The target is a response regulatory domain-containing protein from Tessaracoccus.

Target sequence: MSPTVLVVEDDADVRSLIAFALGLDESWRVLTADSVAAALTVLESDGDVDIVLTDGQLGDGTSETVRAAAAPRPVVLLSAWADGPSANRVPETGYAVRIAKPFDPMTLSAALSSALAARSQHPDGE

Starting nanobody, numbered sequentially along the chain: QVQLVQSGGGLVQAGGSLRLSCAASVRLSSIILIGWYRQAPGKQRELVADIFRSGSTGYADSGKGRFTISRDNAKNTVYLQMNRLKPEDTAVYYCHAIWLDGGLQEAWGQGTQVTVSS

Folding the sequences together gives this model.
């Protein structure tokens, strides 16, 4: 049974690209949200979400609210790298992994699978 | 059917600059993502830079700070400006377009050789 990912991204083109890339060969059941509010609705529904992939900035808030609502599910952060000497100083507290833009669509599924596998080393009832 | 025609490239000395062009046969607003990839001999093709229809850009570490992707919607053309070129930048460069039409669709440009001599 394919795991379920919630993709949270306010840019329609980025959201669609990610959803199609992850849905290839039925590797993932893909749910999408275009906002923090939409993401919270999906997370509160009857559907099983195993992992969340979210952009850091959304039109109605940030990934921090999505991460809080998703817990204890792993959350993967999509972020743009800043140029310059401190590009990698963004805190990763609470995120399973950070994926820099530009991302290679063929690598997304492997990155999410690795993040999900690392979470199963620490099951919910630990 | 989207066709991508590349121009630019060639031989340049280290420290020099080149601008690659990728002209699309359709309006750029019909294309979700245009990226530049490169492939050096014996290496896998790697993503160098991309630009979404919205104008959002991304740069791989190998060219960050030296490469700039841009678009001219009136000319249906995407550019890769490459500055301070290094011998390690020697590769065939390809532009790539992605759009959605009932599924994920893609097209590749024909490739252009960039050779950077020391």
């Amino acid at each position: 049974m394919s795991p379920t990912v919630l993709v949270v991204e306010d840019d329609a083109d980025v959201r669609s690209l990610i959803a199609f890339a992850l849905g290839l060969d039925e590797s993932w059941r893909v749910l999408t949200a275009d906002s923090v509010a939409a993401a919270l609705t999906v997370l509160e529904s009857d559907g099983d979400v195993d992992i969340v992939l979210t952009d850091g900035q959304l039109g109605d808030g940030t990934s921090e609210t999505v991460r809080a609502a998703a817990a204890p599910r792993p959350v993967v952060l999509l972020s743009a790298w800043a140029d310059g000497p401190s590009a990698n100083r963004v805190p990763e507290t609470g995120y399973a992994v950070r994926i820099a833009k530009p991302f290679d669509p063929m690598t997304l599924s492997a990155a999410l699978s690795s993040a999900l596998a690392a979470r199963s080393q620490h099951p919910d009832g630990e | 059917q989207v066709q991508l025609v590349q121009s630019g490239g060639g031989l340049v000395q280290a420290g020099g600059s080149l601008r690659l062009s990728c002209a699309a046969s359709v309006r750029l607003s019909s294309i979700i993502l245009i990226g530049w990839y490169r492939q050096a001999p014996g290496k896998q093709r790697e993503l160098v830079a991309d630009i979404f229809r919205s104008g959002s850009t991304g740069y791989a570490d190998s060219g960050k700070g030296r490469f700039t992707i841009s678009r001219d919607n009136a000319k249906n053309t995407v550019y890769l400006q490459m500055n301070r070129l290094k011998p390690e930048d020697t590769a065939v460069y390809y532009c790539h377009a992605i759009w959605l039409d009932g599924g994920l669709q893609e097209a590749w440009g024909q490739g252009t050789q960039v050779t950077v001599s020391s």

Every structure and binding effect here is a computed prediction, with no experimental measurement behind it.

In the binder's CDR2, Phe52 rests against Val14 and Leu17 on a target helix. What happens when F52Y adds a hydroxyl?

Prediction: The effect is strongly positive. Tyr52 lies against target Asp13 and Val14, and binder Ser54 gains a backbone hydrogen bond to Asp13. A polar-tipped ring probably suits this border between charged and greasy surface. This design becomes the baseline, which is replaced only when a design improves on it.

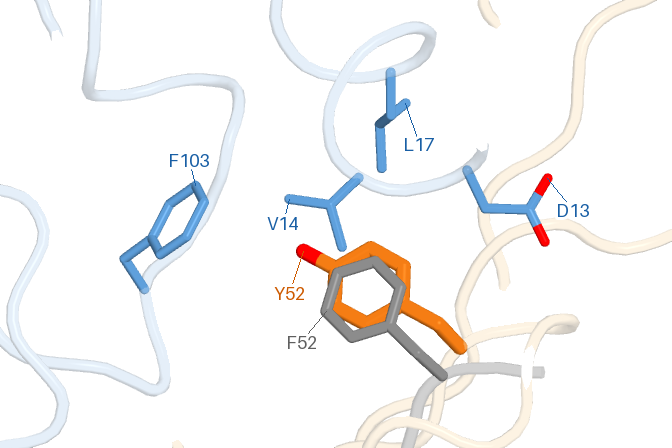
F52Y near target Asp13, Val14 and Leu17, with the old side chain gray, the new one orange and target residues blue. Each close-up shows one of several predicted models, with close polar atoms joined by dashes; the discussion ignores those that don't recur across predictions.

Asp50 in CDR2 grazes target Pro102 and Phe103, while Leu104 in CDR3 touches target Phe20, Ala21 and Met106. How does D50S with L104W fare?

Prediction: The pair is very harmful, leaving no reliable binding arrangement. Tryptophan may be too bulky, or the aspartate may matter; either substitution could be responsible.

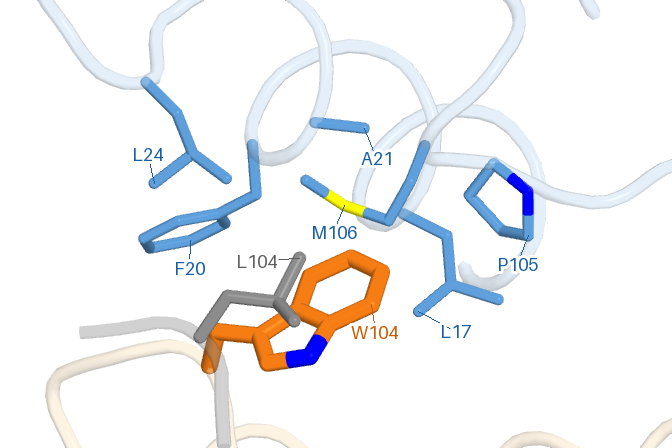
L104W near target Phe20, Ala21 and Met106.

CDR2's Arg53 forms a salt bridge with target Asp13. What if R53K accompanies L104H, which alters the binder's leucine beside target Phe20?

Prediction: The effect is negative. Lys53 only brushes Asp13, His104 has no lasting contact, and binder Ser54 and Ser56 lose their hydrogen bonds to target Asp11. Positive charge alone may not replace arginine's reach, though the more polar histidine could equally be at fault.

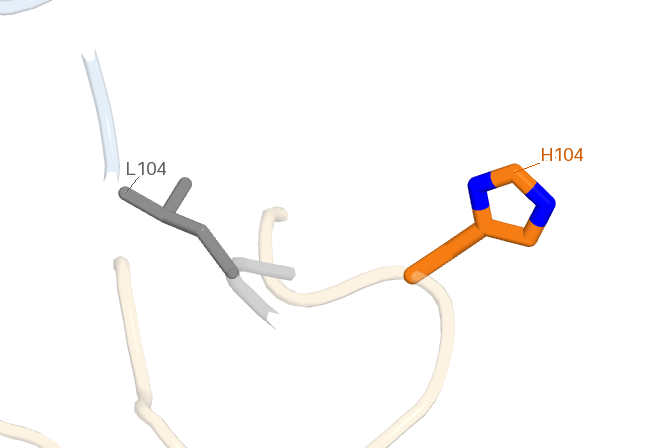
L104H, with the old binder laid onto the new pose and no target residue close enough to draw.

Leu33 in CDR1 meets target Leu17 and Pro105, and Leu100 in CDR3 meets target Phe20. What do L33N and L100F do together?

Prediction: They are very harmful, and the complex cannot be modelled with confidence. A polar amide between nonpolar residues is a plausible cause, but the substitutions are not separated here.

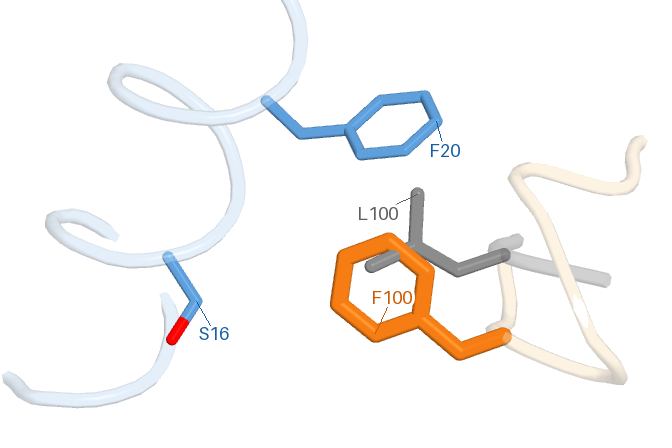
L100F near target Ser16 and Phe20.

The binder's Tyr52 lies against target Asp13 and Val14. What follows from Y52L?

Prediction: This design is worse than the baseline. Leu52 touches target Val14 and Trp81 but leaves Asp13, and binder Ser54 loses its hydrogen bond to Asp11. Tyrosine's shape and hydroxyl may help position the surrounding loop.

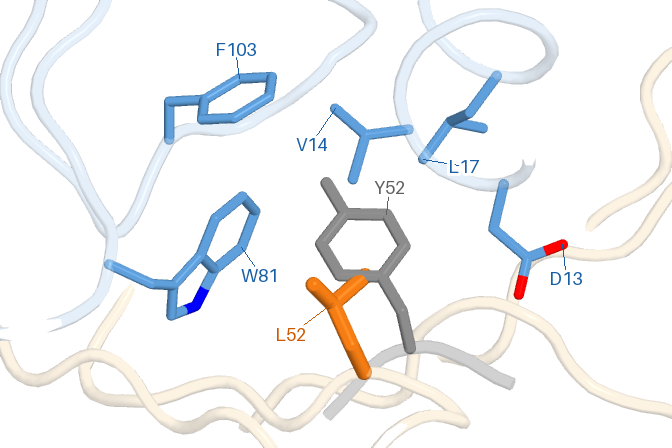
Y52L near target Asp13, Val14 and Trp81.

Gly58 in CDR2 makes only glancing contact with Pro102 in a target loop. What does G58H bring?

Prediction: The effect is neutral, so the baseline stays. His58 settles against target Lys101 and Pro102, suggesting there is room here but little to gain from filling it.

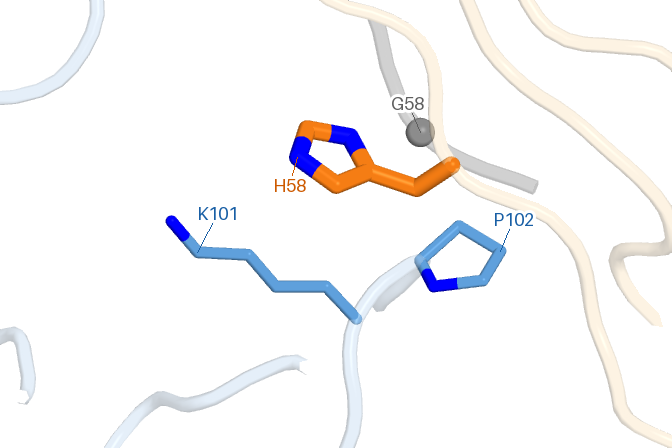
G58H near target Lys101 and Pro102.

CDR2's Ser54 hydrogen-bonds to target Asp11 and, through the backbone, to Asp13. What about S54K together with G58V, at the binder's glycine near target Pro102?

Prediction: The effect is strongly negative, with no dependable pose. Lysine complements the acids in charge but may be too long for serine's close hydrogen bonding. Valine could also strain a backbone that previously held glycine.

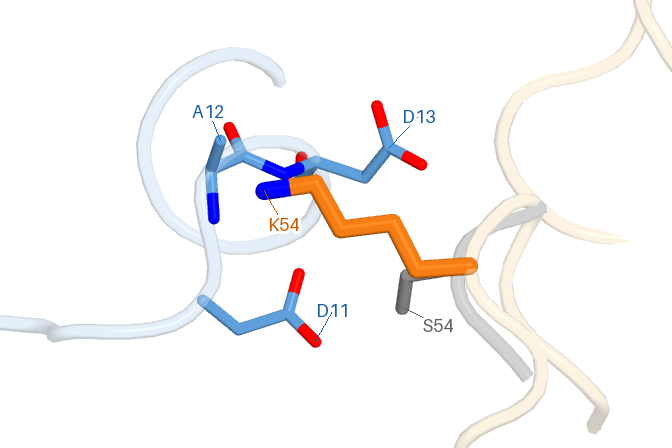
S54K near target Asp11, Ala12 and Asp13, with the variant laid onto the earlier design's pose.

Binder Tyr52 touches target Asp13 and Val14, and Arg53 pairs with Asp13. How do Y52W and R53T compare?

Prediction: The combination is harmful. Trp52 reaches target Val14, Leu17 and Phe103, and Thr53 still touches Asp13, but the salt bridge disappears. So do the hydrogen bonds from binder Ser54 to Asp13 and Ser56 to Asp11. Extra nonpolar contact apparently cannot repay these losses.

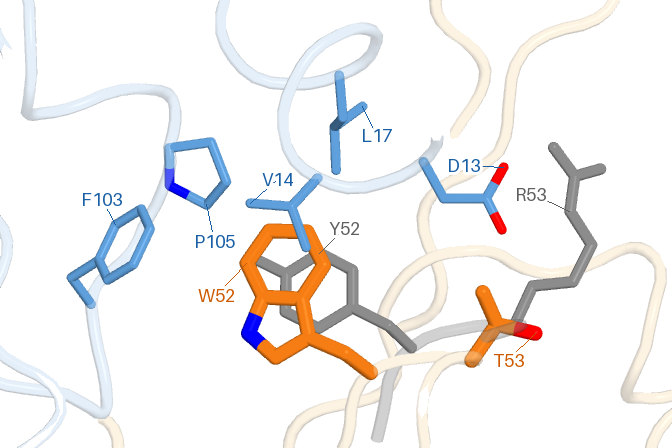
Y52W and R53T near target Asp13, Val14, Leu17 and Phe103.

In CDR3, Ile98 touches target Pro105 and Leu100 touches target Phe20. What happens when I98Y and L100F make both aromatic?

Prediction: The pair is very helpful and becomes the baseline. Tyr98 contacts target Leu17 and Met106 and hydrogen-bonds to target Asp104, while Phe100 spans Leu17 and Phe20. The rings probably cover this hydrophobic patch more fully, though the credit cannot be divided. Since L100F also appears in the design with L33N, suspicion for that loss shifts toward Asn33.

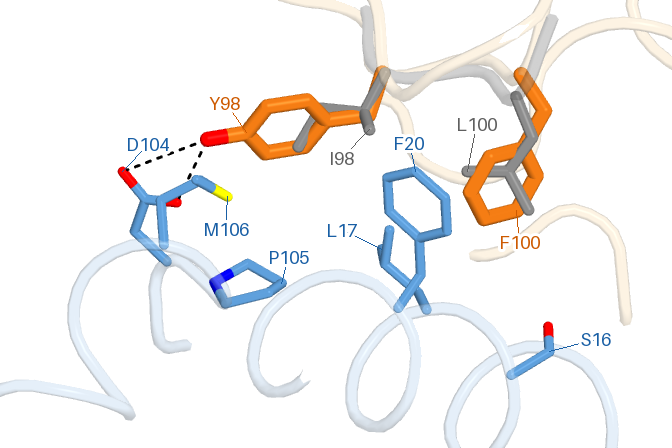
I98Y and L100F near target Leu17, Phe20, Asp104 and Met106.

CDR2's Ser56 hydrogen-bonds to target Asp11, while CDR3's Gln105 and Glu106 have no persistent target contact. What comes of S56T, Q105N and E106Q?

Prediction: The effect is positive, and all three enter the baseline. Thr56 keeps the hydrogen bond, and Asn105 and Gln106 remain uninvolved. The contacts do not explain the gain.

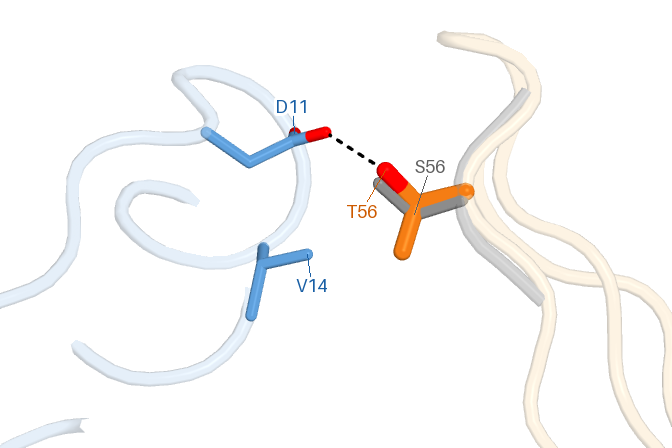
S56T near target Asp11 and Val14.

The binder's Arg53 still pairs with target Asp13. What does R53L do on its own?

Prediction: It is harmful. Leu53 only skims Asp13 and cannot form a salt bridge. Alongside the lysine and threonine designs, this suggests that arginine's long, charged side chain matters.

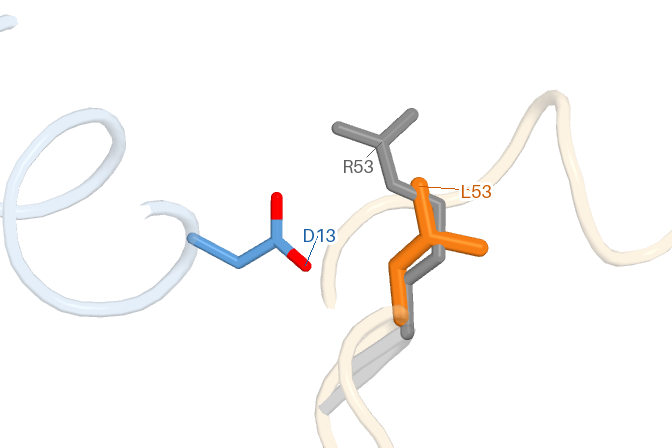
R53L near target Asp13.

Ile32 in CDR1 contacts target Asp13 and Leu17, and binder Gly58 grazes target Pro102. Where do I32N and G58M lead?

Prediction: The pair is harmless but no improvement, so the baseline holds. Asn32 loses regular contact, while Met58 reaches target Val14, Lys101, Pro102 and Phe103. A loss and a gain may cancel, or neither position may matter much.

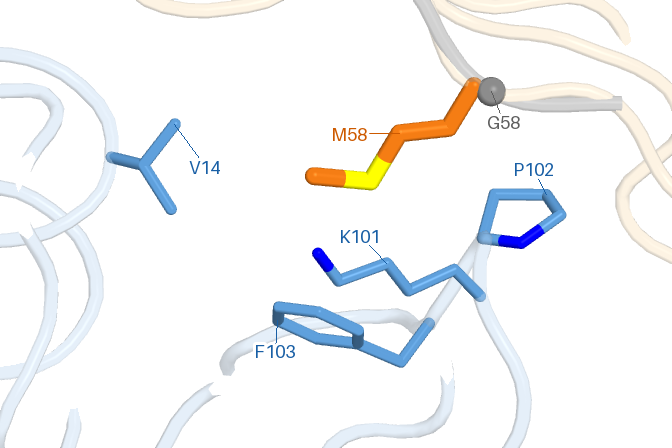
G58M near target Val14, Lys101, Pro102 and Phe103.

Binder Leu33 touches target Leu17 and Pro105; in CDR3, Gly103 brushes target Phe20, and Leu104 meets Leu17 and Phe20. What is the result of L33G, G103S and L104N?

Prediction: The effect is strongly negative. None of the new residues holds a contact, and binder Tyr98 loses its hydrogen bond to target Asp104. Removing both leucines probably uncovers the hydrophobic patch, although no single substitution can be blamed.

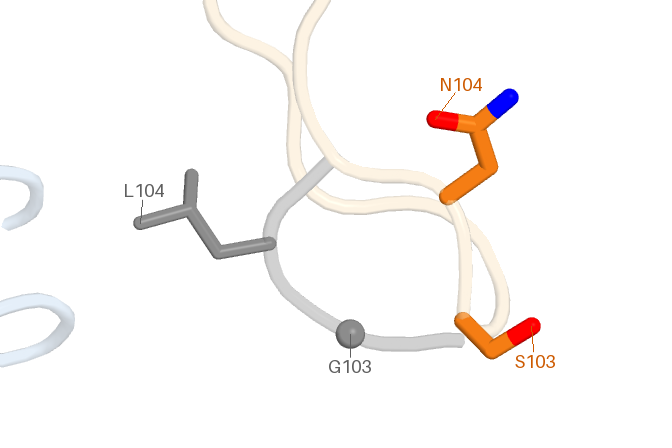
L104N and G103S, with the old binder laid onto the new pose and no target residue close enough to draw.

Thr57 in CDR2 has no regular contact with the target. How does T57P fare?

Prediction: The substitution is harmful. Pro57 also stays clear of the target, yet binder Ser54 loses its hydrogen bonds to Asp11 and Asp13, and Leu33 leaves target Pro105. Proline's rigid backbone may reshape CDR2.

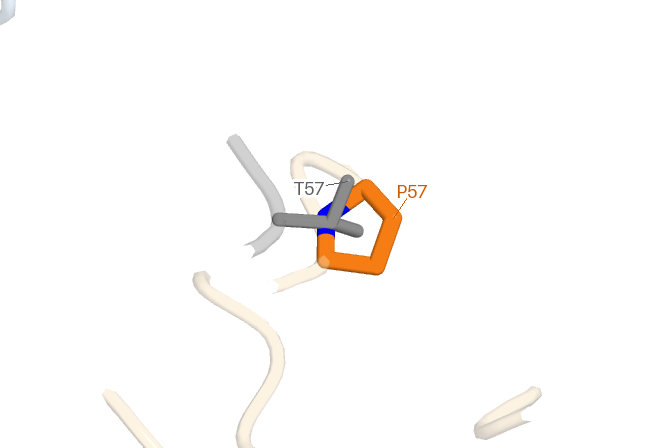
T57P, with no target residue close enough to draw.

The binder's Asp50 lightly touches target Pro102 and Phe103. What if D50Y puts a ring there?

Prediction: The effect is strongly negative, and no trustworthy pose emerges. Tyrosine may crowd the target loop. However, the design carrying the smaller serine also does badly, so aspartate may have a role that its slight contacts do not reveal.

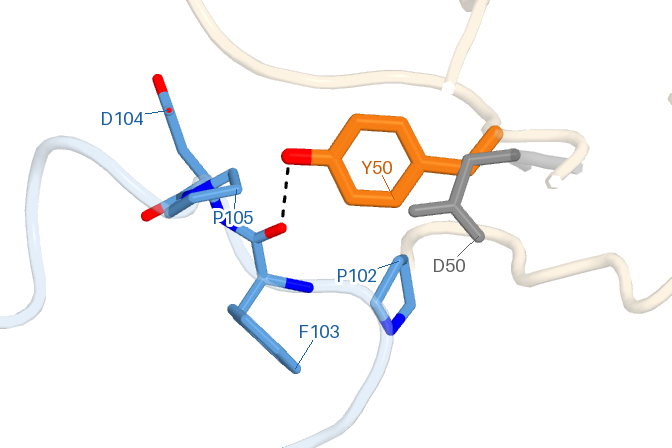
D50Y near target Pro102, Phe103, Asp104 and Pro105.

Binder Thr56 hydrogen-bonds to target Asp11, and Phe100 covers target Leu17 and Phe20. What do T56R and F100L yield?

Prediction: Together they are very harmful. Arg56 forms salt bridges with target Glu9 and Asp55 but loses the Asp11 hydrogen bond. Leu100 retains only Phe20, which binder Leu104 no longer touches. The new charge pairs apparently do not offset the lost bond and thinner packing.

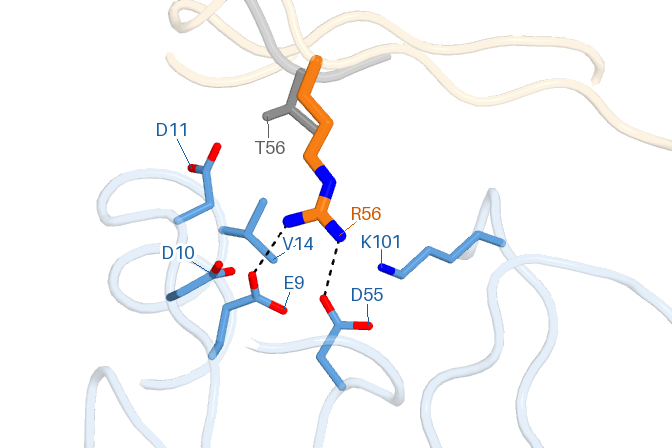
T56R near target Glu9, Asp11 and Asp55.

CDR1's Leu33 sits against target Leu17 and Pro105. What happens when L33I swaps it for its isomer?

Prediction: The effect is strongly negative. Ile33 hardly reaches Leu17 and loses Pro105. Branching closer to the backbone probably spoils the fit, so shape seems to matter as well as hydrophobicity, consistent with the asparagine and glycine designs.

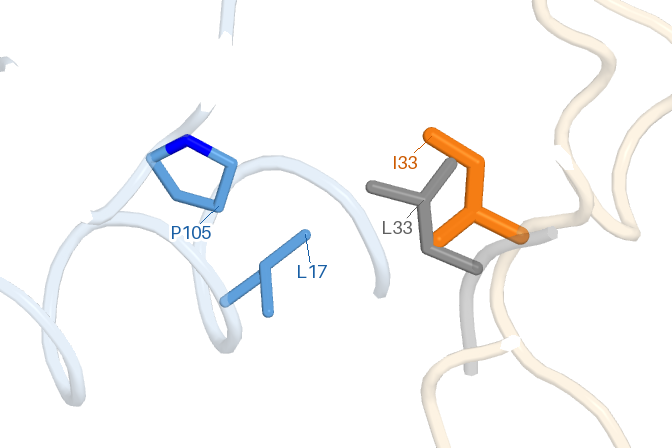
L33I near target Leu17 and Pro105.

The best design overall carries F52Y, S56T, I98Y, L100F, Q105N and E106Q. It is predicted to be far better than the starting nanobody, with a confidently modelled interface.

Final sequence: QVQLVQSGGGLVQAGGSLRLSCAASVRLSSIILIGWYRQAPGKQRELVADIYRSGTTGYADSGKGRFTISRDNAKNTVYLQMNRLKPEDTAVYYCHAYWFDGGLNQAWGQGTQVTVSS

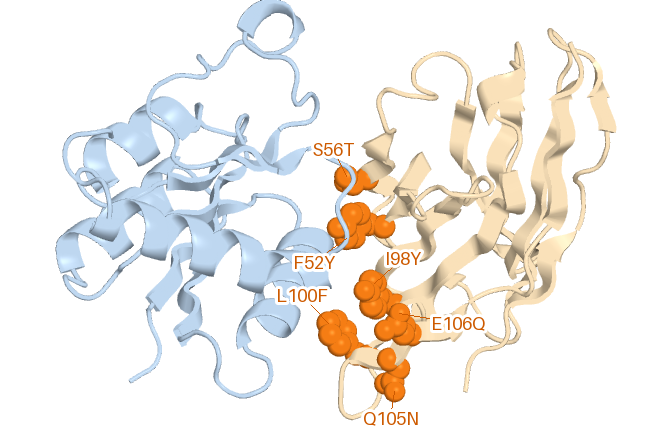
The final complex, with the target pale blue, the binder pale orange and side chains that differ from the start as orange spheres.

What does this target want from a binder? At its acidic Asp11 and Asp13, the predictions favor arginine at binder position 53 for a salt bridge, small hydroxyl side chains at 54 and 56 for hydrogen bonds, and tyrosine at 52 beside Asp13 and Val14. Over the hydrophobic patch of target Leu17, Phe20, Pro105 and Met106, they favor leucine at binder position 33 and the pairing of Tyr98 with Phe100, the tyrosine also bonding to target Asp104. Leucine at binder position 104 looks worth keeping, although it is never changed alone.

The predictions argue against proline at binder position 57, tyrosine in place of Asp50, and even a conservative swap of Leu33. Designs with long basic residues at 54 or 56 also fare poorly, though each carries another substitution. Position 58 accepts histidine or methionine without evident benefit, so added contact alone does not make a better predicted binder.